Shaping a minibinder for a DUF192 protein

The target is a DUF192 domain-containing protein from a Clostridiales bacterium, and the sequence used here may be a single domain of it. Its binding site combines a helical stretch with neighbouring loops.

Target sequence: MNIPREPLARALTENDEVLFNRVIIAHSFWQKLFGLLPYPPLQPGEAMLLPYTRRVHTFGMRFHIDVGYLDKEGRLLYVETLPPQRLGSFLRAAAHVLEAPKGSLENLPPRSRILFAPLQGETTPRETKSQTGSGVASR

The starting minibinder has 65 residues and meets the site with a helix and several strands: MFRVRLRLTAESIEGILEFIRELVAEDPSVTVEIRRTPDGRGYDVYFHDRRDGEEALIEILLEEQ

All structures and outcomes here are computed, so each statement about binding rests on a prediction of the interface rather than a measurement. Each step makes one or two mutations in the template, the best design so far, and is compared with it.

Ile16, on the binder's helix, rests against the target's Phe59. What does I16M do? Computed binding goes up, and this variant becomes the template. Methionine keeps the Phe59 contact and adds the target's His57, probably because its longer, flexible side chain reaches farther.

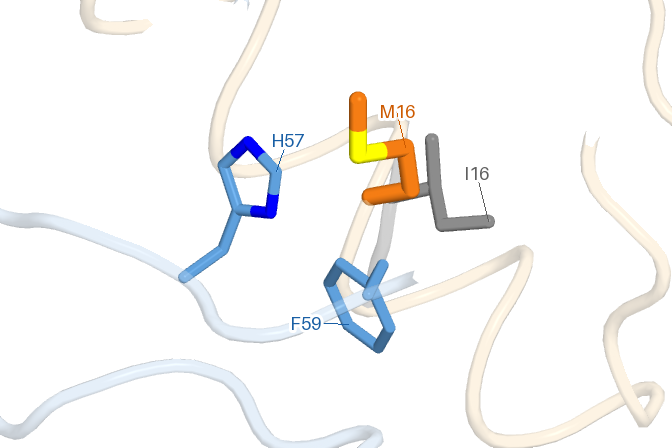
I16M beside target His57 and Phe59, with the old side chain in gray, the new one in orange and target residues in blue. In every panel, a dashed line is a polar contact in that particular model; the discussion ignores those that don't recur across predictions.

With the binder's Met16 touching target His57 and Phe59, how does M16R fare? It comes out far behind in the prediction, and methionine stays. No reliable bound arrangement emerges. Arginine is also long, but its charge is probably costly to bury against these rings.

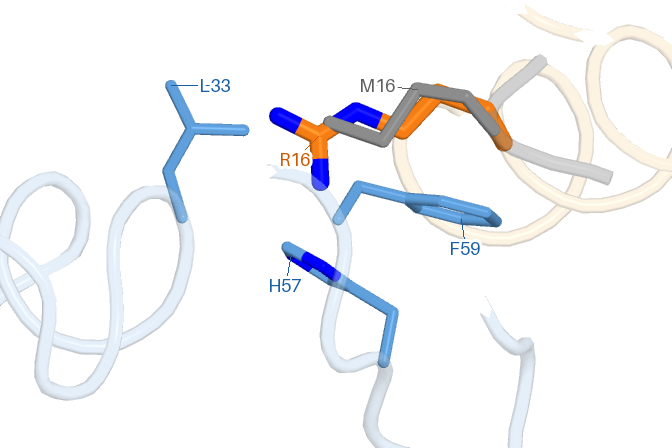
M16R with target Leu33, His57 and Phe59.

What if M16R is paired with S12N? Both original helix residues touch target Phe59, and Met16 also meets His57. The pair brings a large predicted loss, again with no dependable placement of the binder. Asparagine does not rescue the arginine, and its own effect cannot be separated.

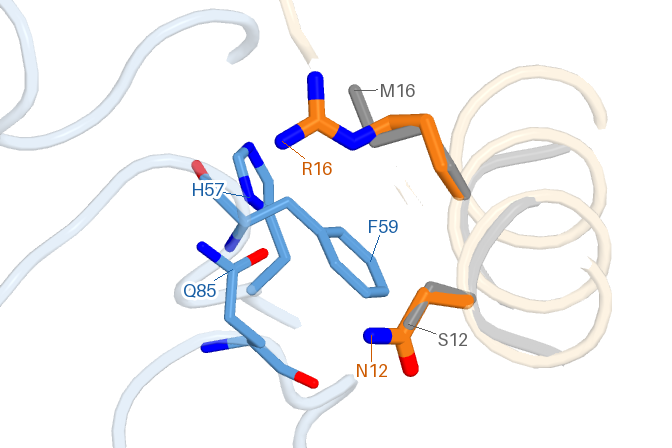
S12N and M16R laid onto the template's pose, near target His57, Phe59 and Gln85.

Leu6, on the binder's first strand, lies against target Phe59 in the current template. What follows from L6E? Computed binding goes down sharply, and the binder's position becomes uncertain. A likely reason is that glutamate must shed water to sit beside a nonpolar ring that offers little in return.

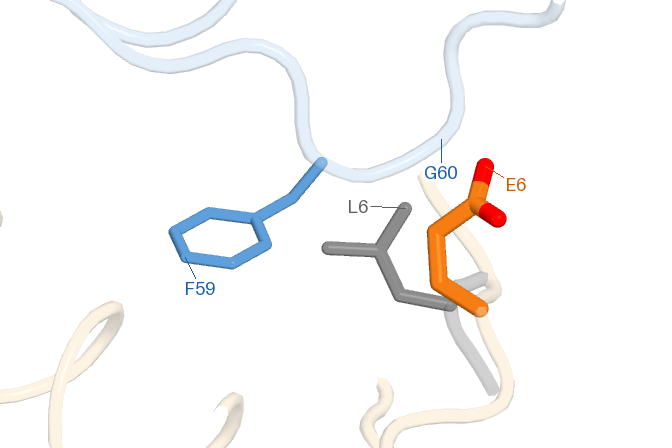
L6E laid onto the template's pose, near target Phe59 and Gly60.

The binder's Leu23 contacts Phe29, Lys32 and Leu33 on the target's helix, while its fourth-strand Ile58 meets Leu33 and Phe34. How do L23T and I58D fare together? They are predicted to weaken binding. Thr23 retains only Phe29, and Asp58 has no lasting contact. The binder shifts: its Met16 and Phe19 leave target His57, its Val4 meets Leu33, and its Glu22 lies against Arg54, hydrogen-bonding to that residue's backbone. Lost nonpolar coverage may explain the result, though neither mutation can be singled out.

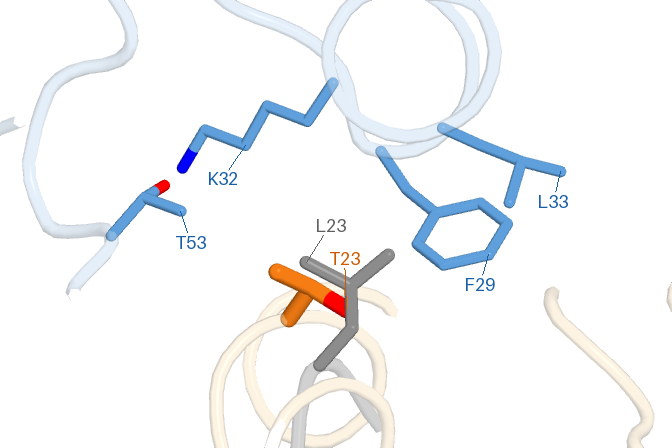
L23T with target Phe29, Lys32, Leu33 and Thr53.

Back at the binder's Met16, which spans target His57 and Phe59, what does M16V bring? The result is a predicted loss. Valine touches only Phe59, as isoleucine does in the starting design, which suggests that this position needs reach as well as nonpolar character.

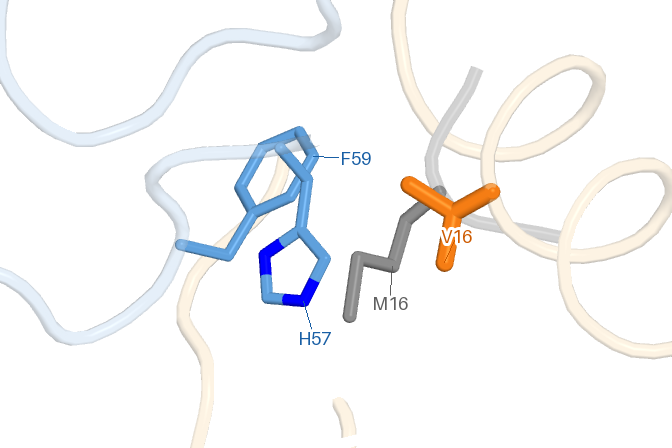
M16V beside target His57 and Phe59.

Phe19, on the binder's helix, sits among target Leu33, Arg55, Val56, His57 and Leu87. What happens when F19Y adds a hydroxyl? The mutation is expected to hurt. Tyrosine gains a hydrogen bond to the backbone of target Lys32 and keeps its other neighbours except Arg55. That bond may not repay the cost of fitting a polar group into this space.

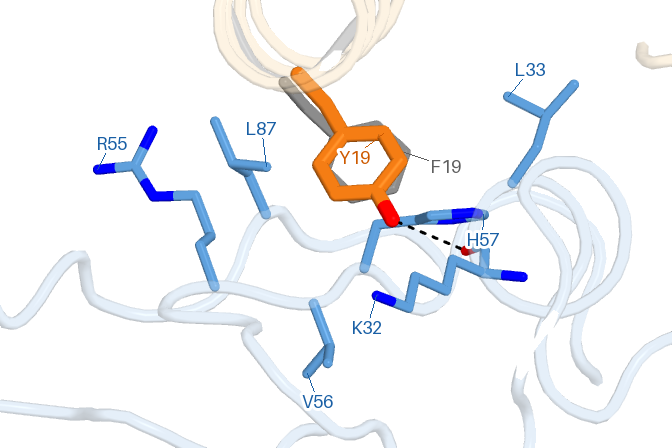
F19Y among target Lys32, Leu33, Arg55, Val56, His57 and Leu87.

Glu22, on the same helix, forms a salt bridge with target Arg55. Does shortening it with E22D matter? Computed binding is about unchanged, and the template keeps glutamate. Aspartate makes no persistent contact with the target, so this bridge appears to contribute little, as is common for exposed charge pairs.

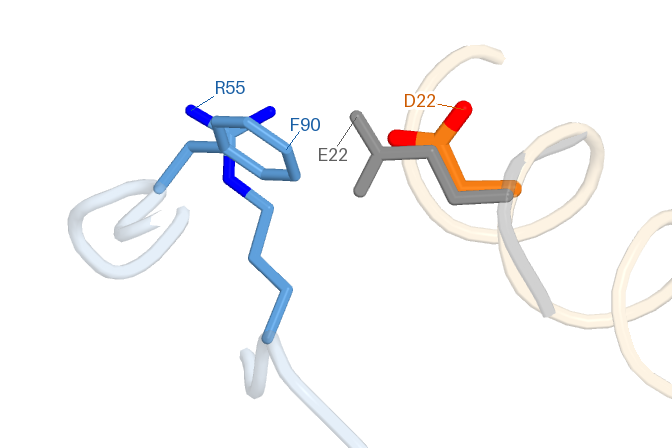
E22D with target Arg55 and Phe90.

How about I58M, where the binder's isoleucine leans on target Leu33 and Phe34? The variant comes out about level in the prediction, and isoleucine stays. Methionine touches the same residues, suggesting that more than one nonpolar shape fits here.

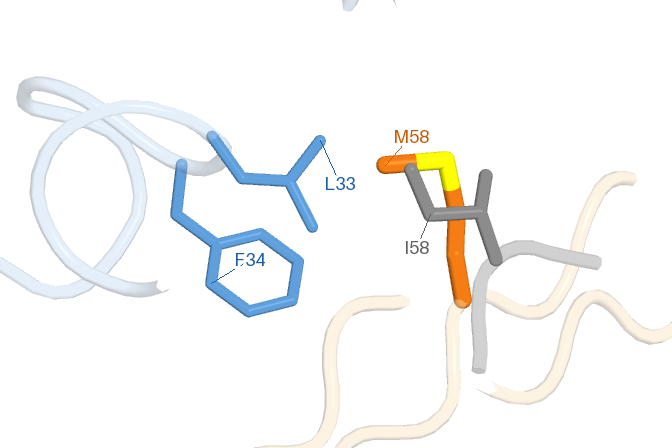
I58M beside target Leu33 and Phe34.

What does F19Q do to the binder's hold on target Leu33, Arg55, Val56, His57 and Leu87? It is predicted to weaken binding greatly, and no trustworthy model of the complex results. A flexible polar amide is probably a poor substitute for a flat ring lying between the target's helix and loops.

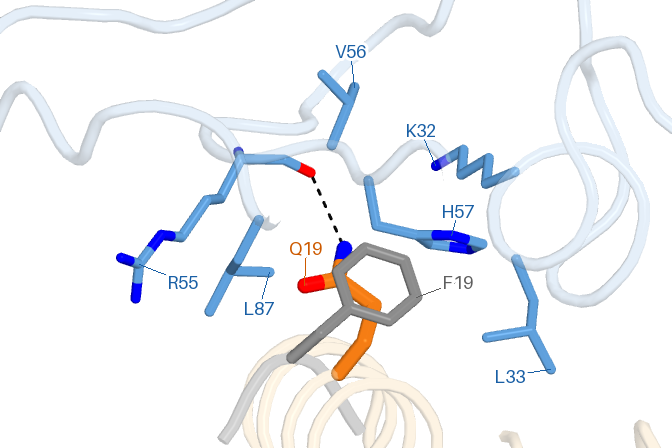
F19Q among target Lys32, Leu33, Arg55, Val56, His57 and Leu87.

L6V puts a smaller nonpolar residue where the binder's Leu6 meets target Phe59. Which way does the prediction move? Computed binding goes down. Valine touches target Gly60 instead, the backbone of binder Arg7 gains a hydrogen bond to target Gln85, and binder Leu23 loses Lys32. Together with the glutamate result, this suggests that both leucine's size and its nonpolar character count.

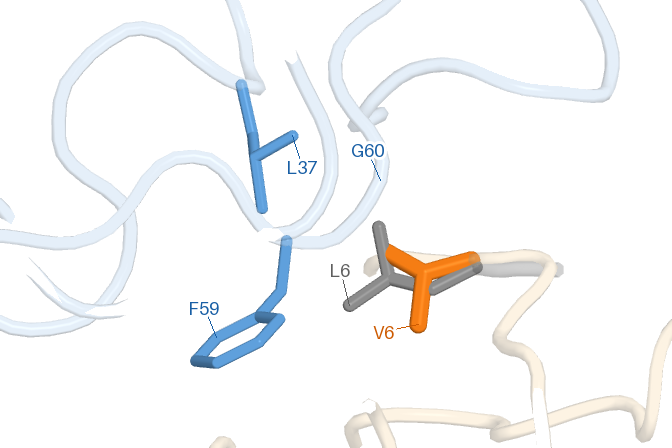
L6V near target Leu37, Phe59 and Gly60, with the earlier binder laid onto the new pose.

Farther along that strand, the binder's Leu8 also contacts target Phe59. What comes of L8D? A large predicted loss follows, with no convincing way for the binder to sit on the target. Aspartate likely both uncovers the ring and places an unpartnered charge beside it.

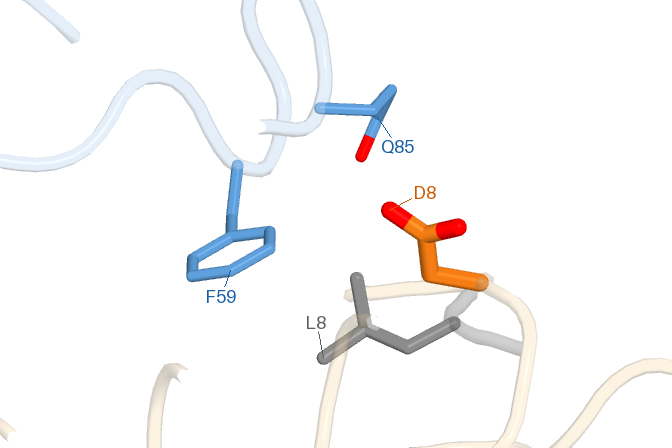
L8D laid onto the template's pose, near target Phe59 and Gln85.

The binder's first-strand Arg7 just grazes target Gln85, while Phe19 meets Leu33, Arg55, Val56, His57 and Leu87. Where does R7Y with F19V land? It comes out behind in the prediction. Tyr7 finds no stable partner, and Val19 reaches only His57. Losing the ring at position 19 is a plausible cause, but this step does not isolate it.

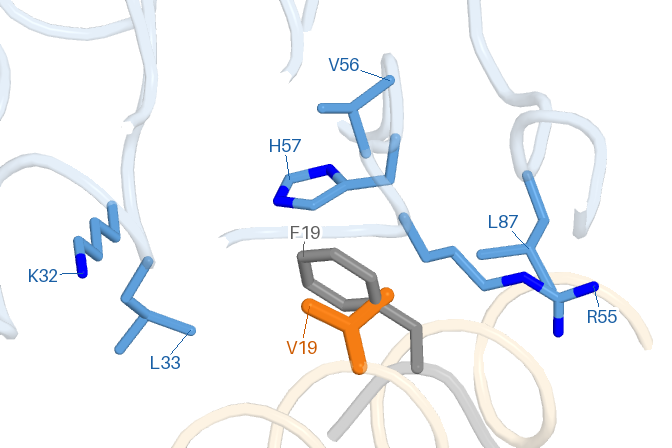
F19V among target Lys32, Leu33, Arg55, Val56, His57 and Leu87.

What about L23E, at the binder helix position that covers target Phe29, Lys32 and Leu33? This mutation is expected to hurt. Glutamate keeps only Phe29 and forms no salt bridge with Lys32. Like threonine, it seems unable to cover the surface that leucine does. The template still carries only I16M.

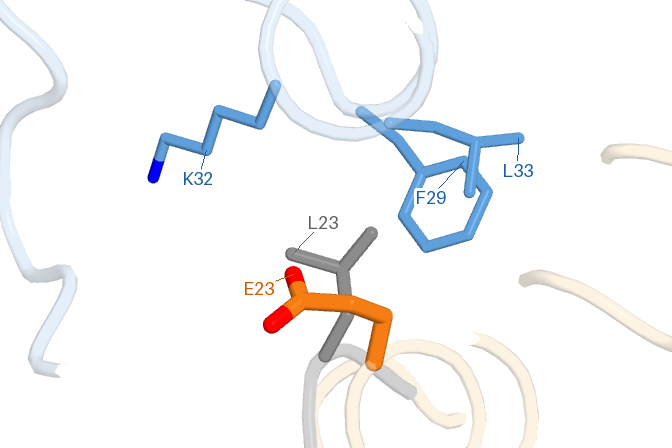
L23E with target Phe29, Lys32 and Leu33.

Asp27, in the loop after the binder's helix, lightly brushes target Phe29. What does D27Y do? It brings a large predicted gain and joins the template. Tyrosine settles against Phe29 and hydrogen-bonds to target Lys32. It probably suits this spot because it offers a ring to the aromatic neighbour and a hydroxyl to the polar one.

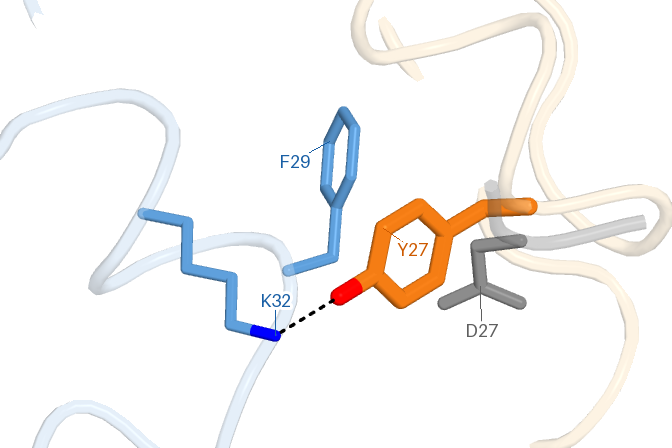
D27Y beside target Phe29 and Lys32.

In this template, the binder's Phe19 touches target Leu33, Val56, His57 and Leu87. How does a different ring fare in F19H? Computed binding goes down steeply, so phenylalanine stays. Histidine retains only Leu87, and its smaller, more polar ring apparently cannot fill the same role.

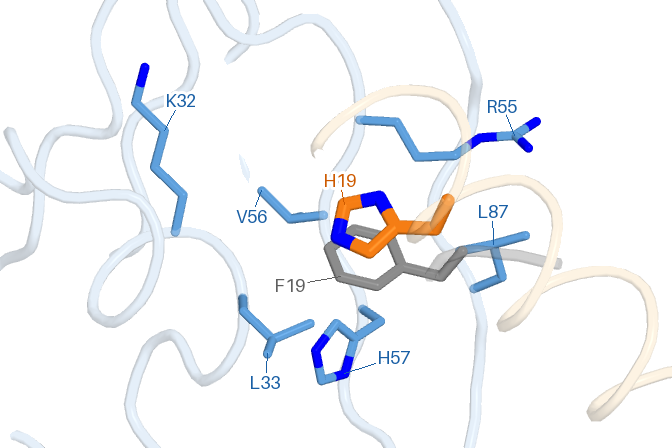
F19H among target Lys32, Leu33, Arg55, Val56, His57 and Leu87.

Val4, on the binder's first strand, sits against target Phe34. What does the extra carbon of V4I change? It is predicted to weaken binding, and valine is kept. Isoleucine still touches Phe34, so the contacts do not explain the difference.

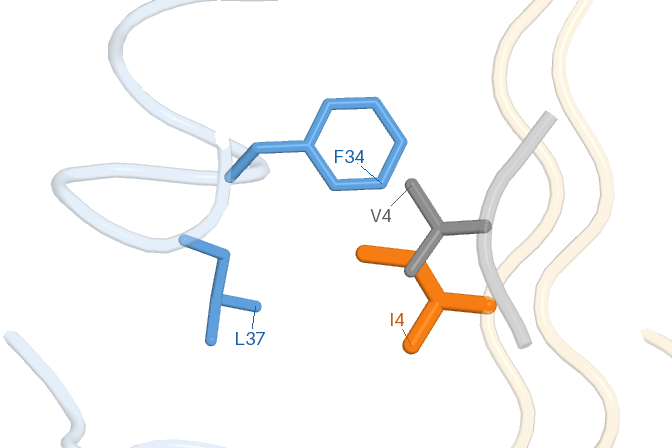
V4I with target Phe34 and Leu37.

Phe47, on the binder's third strand, contacts target Phe29, Trp30 and Leu33, and Glu55, on the fourth, only skims Trp30. What do F47L and E55S do together? The pair comes out ahead in the prediction, and both enter the template. Leu47 keeps the same partners, and Ser55 remains at the fringe of Trp30. Elsewhere, hydrogen bonds appear from binder Ser12 to the backbone of target Gln85 and from binder Asp52 to target Trp30. A subtly better fit may be responsible, but neither mutation can take the credit alone.

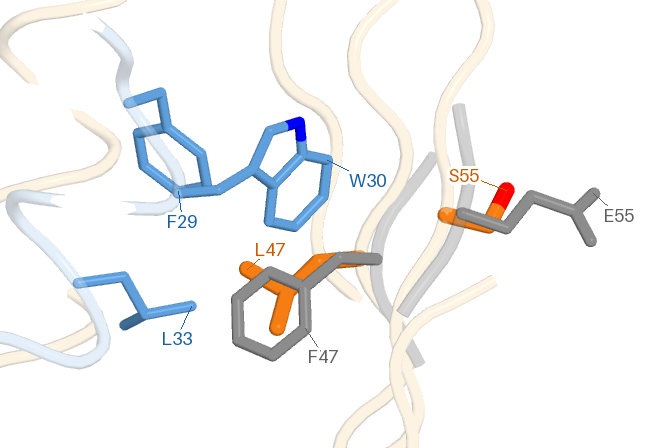
F47L and E55S near target Phe29, Trp30 and Leu33.

The binder's Met16 lies on target His57 and Phe59, and its second-strand Val30 on Phe29. How does M16S with V30H turn out? It falls far behind in the prediction, and neither mutation is kept. Ser16 touches only Phe59, while His30 meets Phe29 and Trp30. Binder Glu54 gains a hydrogen bond to Trp30, but Ser12 loses its bond to Gln85, and Glu18 and Glu22 lose their salt bridges with target Arg55. Losing His57 fits the earlier pattern for shorter residues at position 16, though the histidine may also contribute.

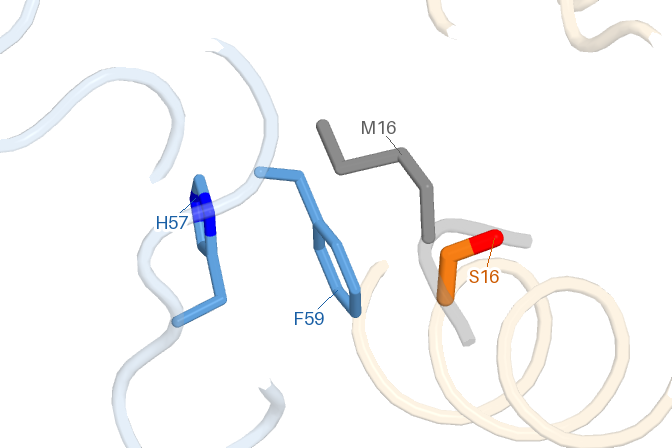
M16S beside target His57 and Phe59.

The best design overall carries I16M, D27Y, F47L and E55S. It has a confidently modelled interface and comes out far ahead of the start in the prediction.

Final sequence: MFRVRLRLTAESIEGMLEFIRELVAEYPSVTVEIRRTPDGRGYDVYLHDRRDGESALIEILLEEQ

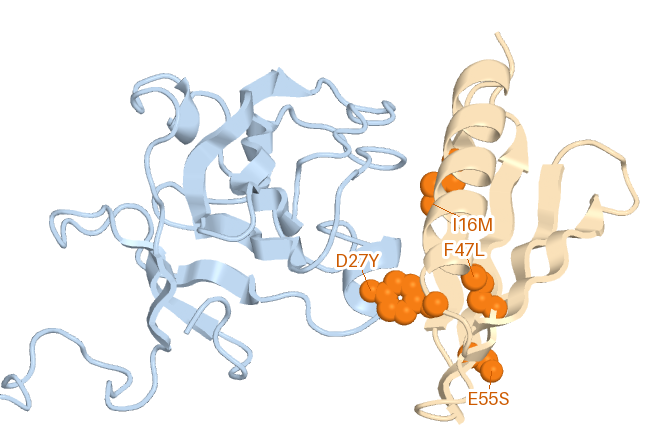
The whole final complex, with the target in pale blue, the binder in pale orange and the side chains changed by I16M, D27Y, F47L and E55S as orange spheres.

So what does this target want from a binder? The predictions favor well-fitted nonpolar side chains across both parts of its site. At the target's loops, they favor a long, uncharged Met16 reaching His57 and Phe59, with Leu8 also on Phe59. Leucine is the best residue tried at binder position 6, although it is not among the final contacts. The binder's Phe19 links those loops to the target's helix, and every variant replacing it falls behind.

At the target's helix, the predictions favor binder Leu23 across Phe29, Lys32 and Leu33, and Tyr27 combining ring contact with a hydrogen bond. On the binder's strands, they prefer valine to isoleucine at position 4, accept isoleucine or methionine at 58, and favor Leu47 and Ser55 as a pair. The salt bridge from binder Glu22 appears dispensable. The changes to avoid, by these predictions, are arginine or a short side chain at binder position 16, acidic residues at 6, 8 or 23, and anything smaller or more polar than phenylalanine at 19.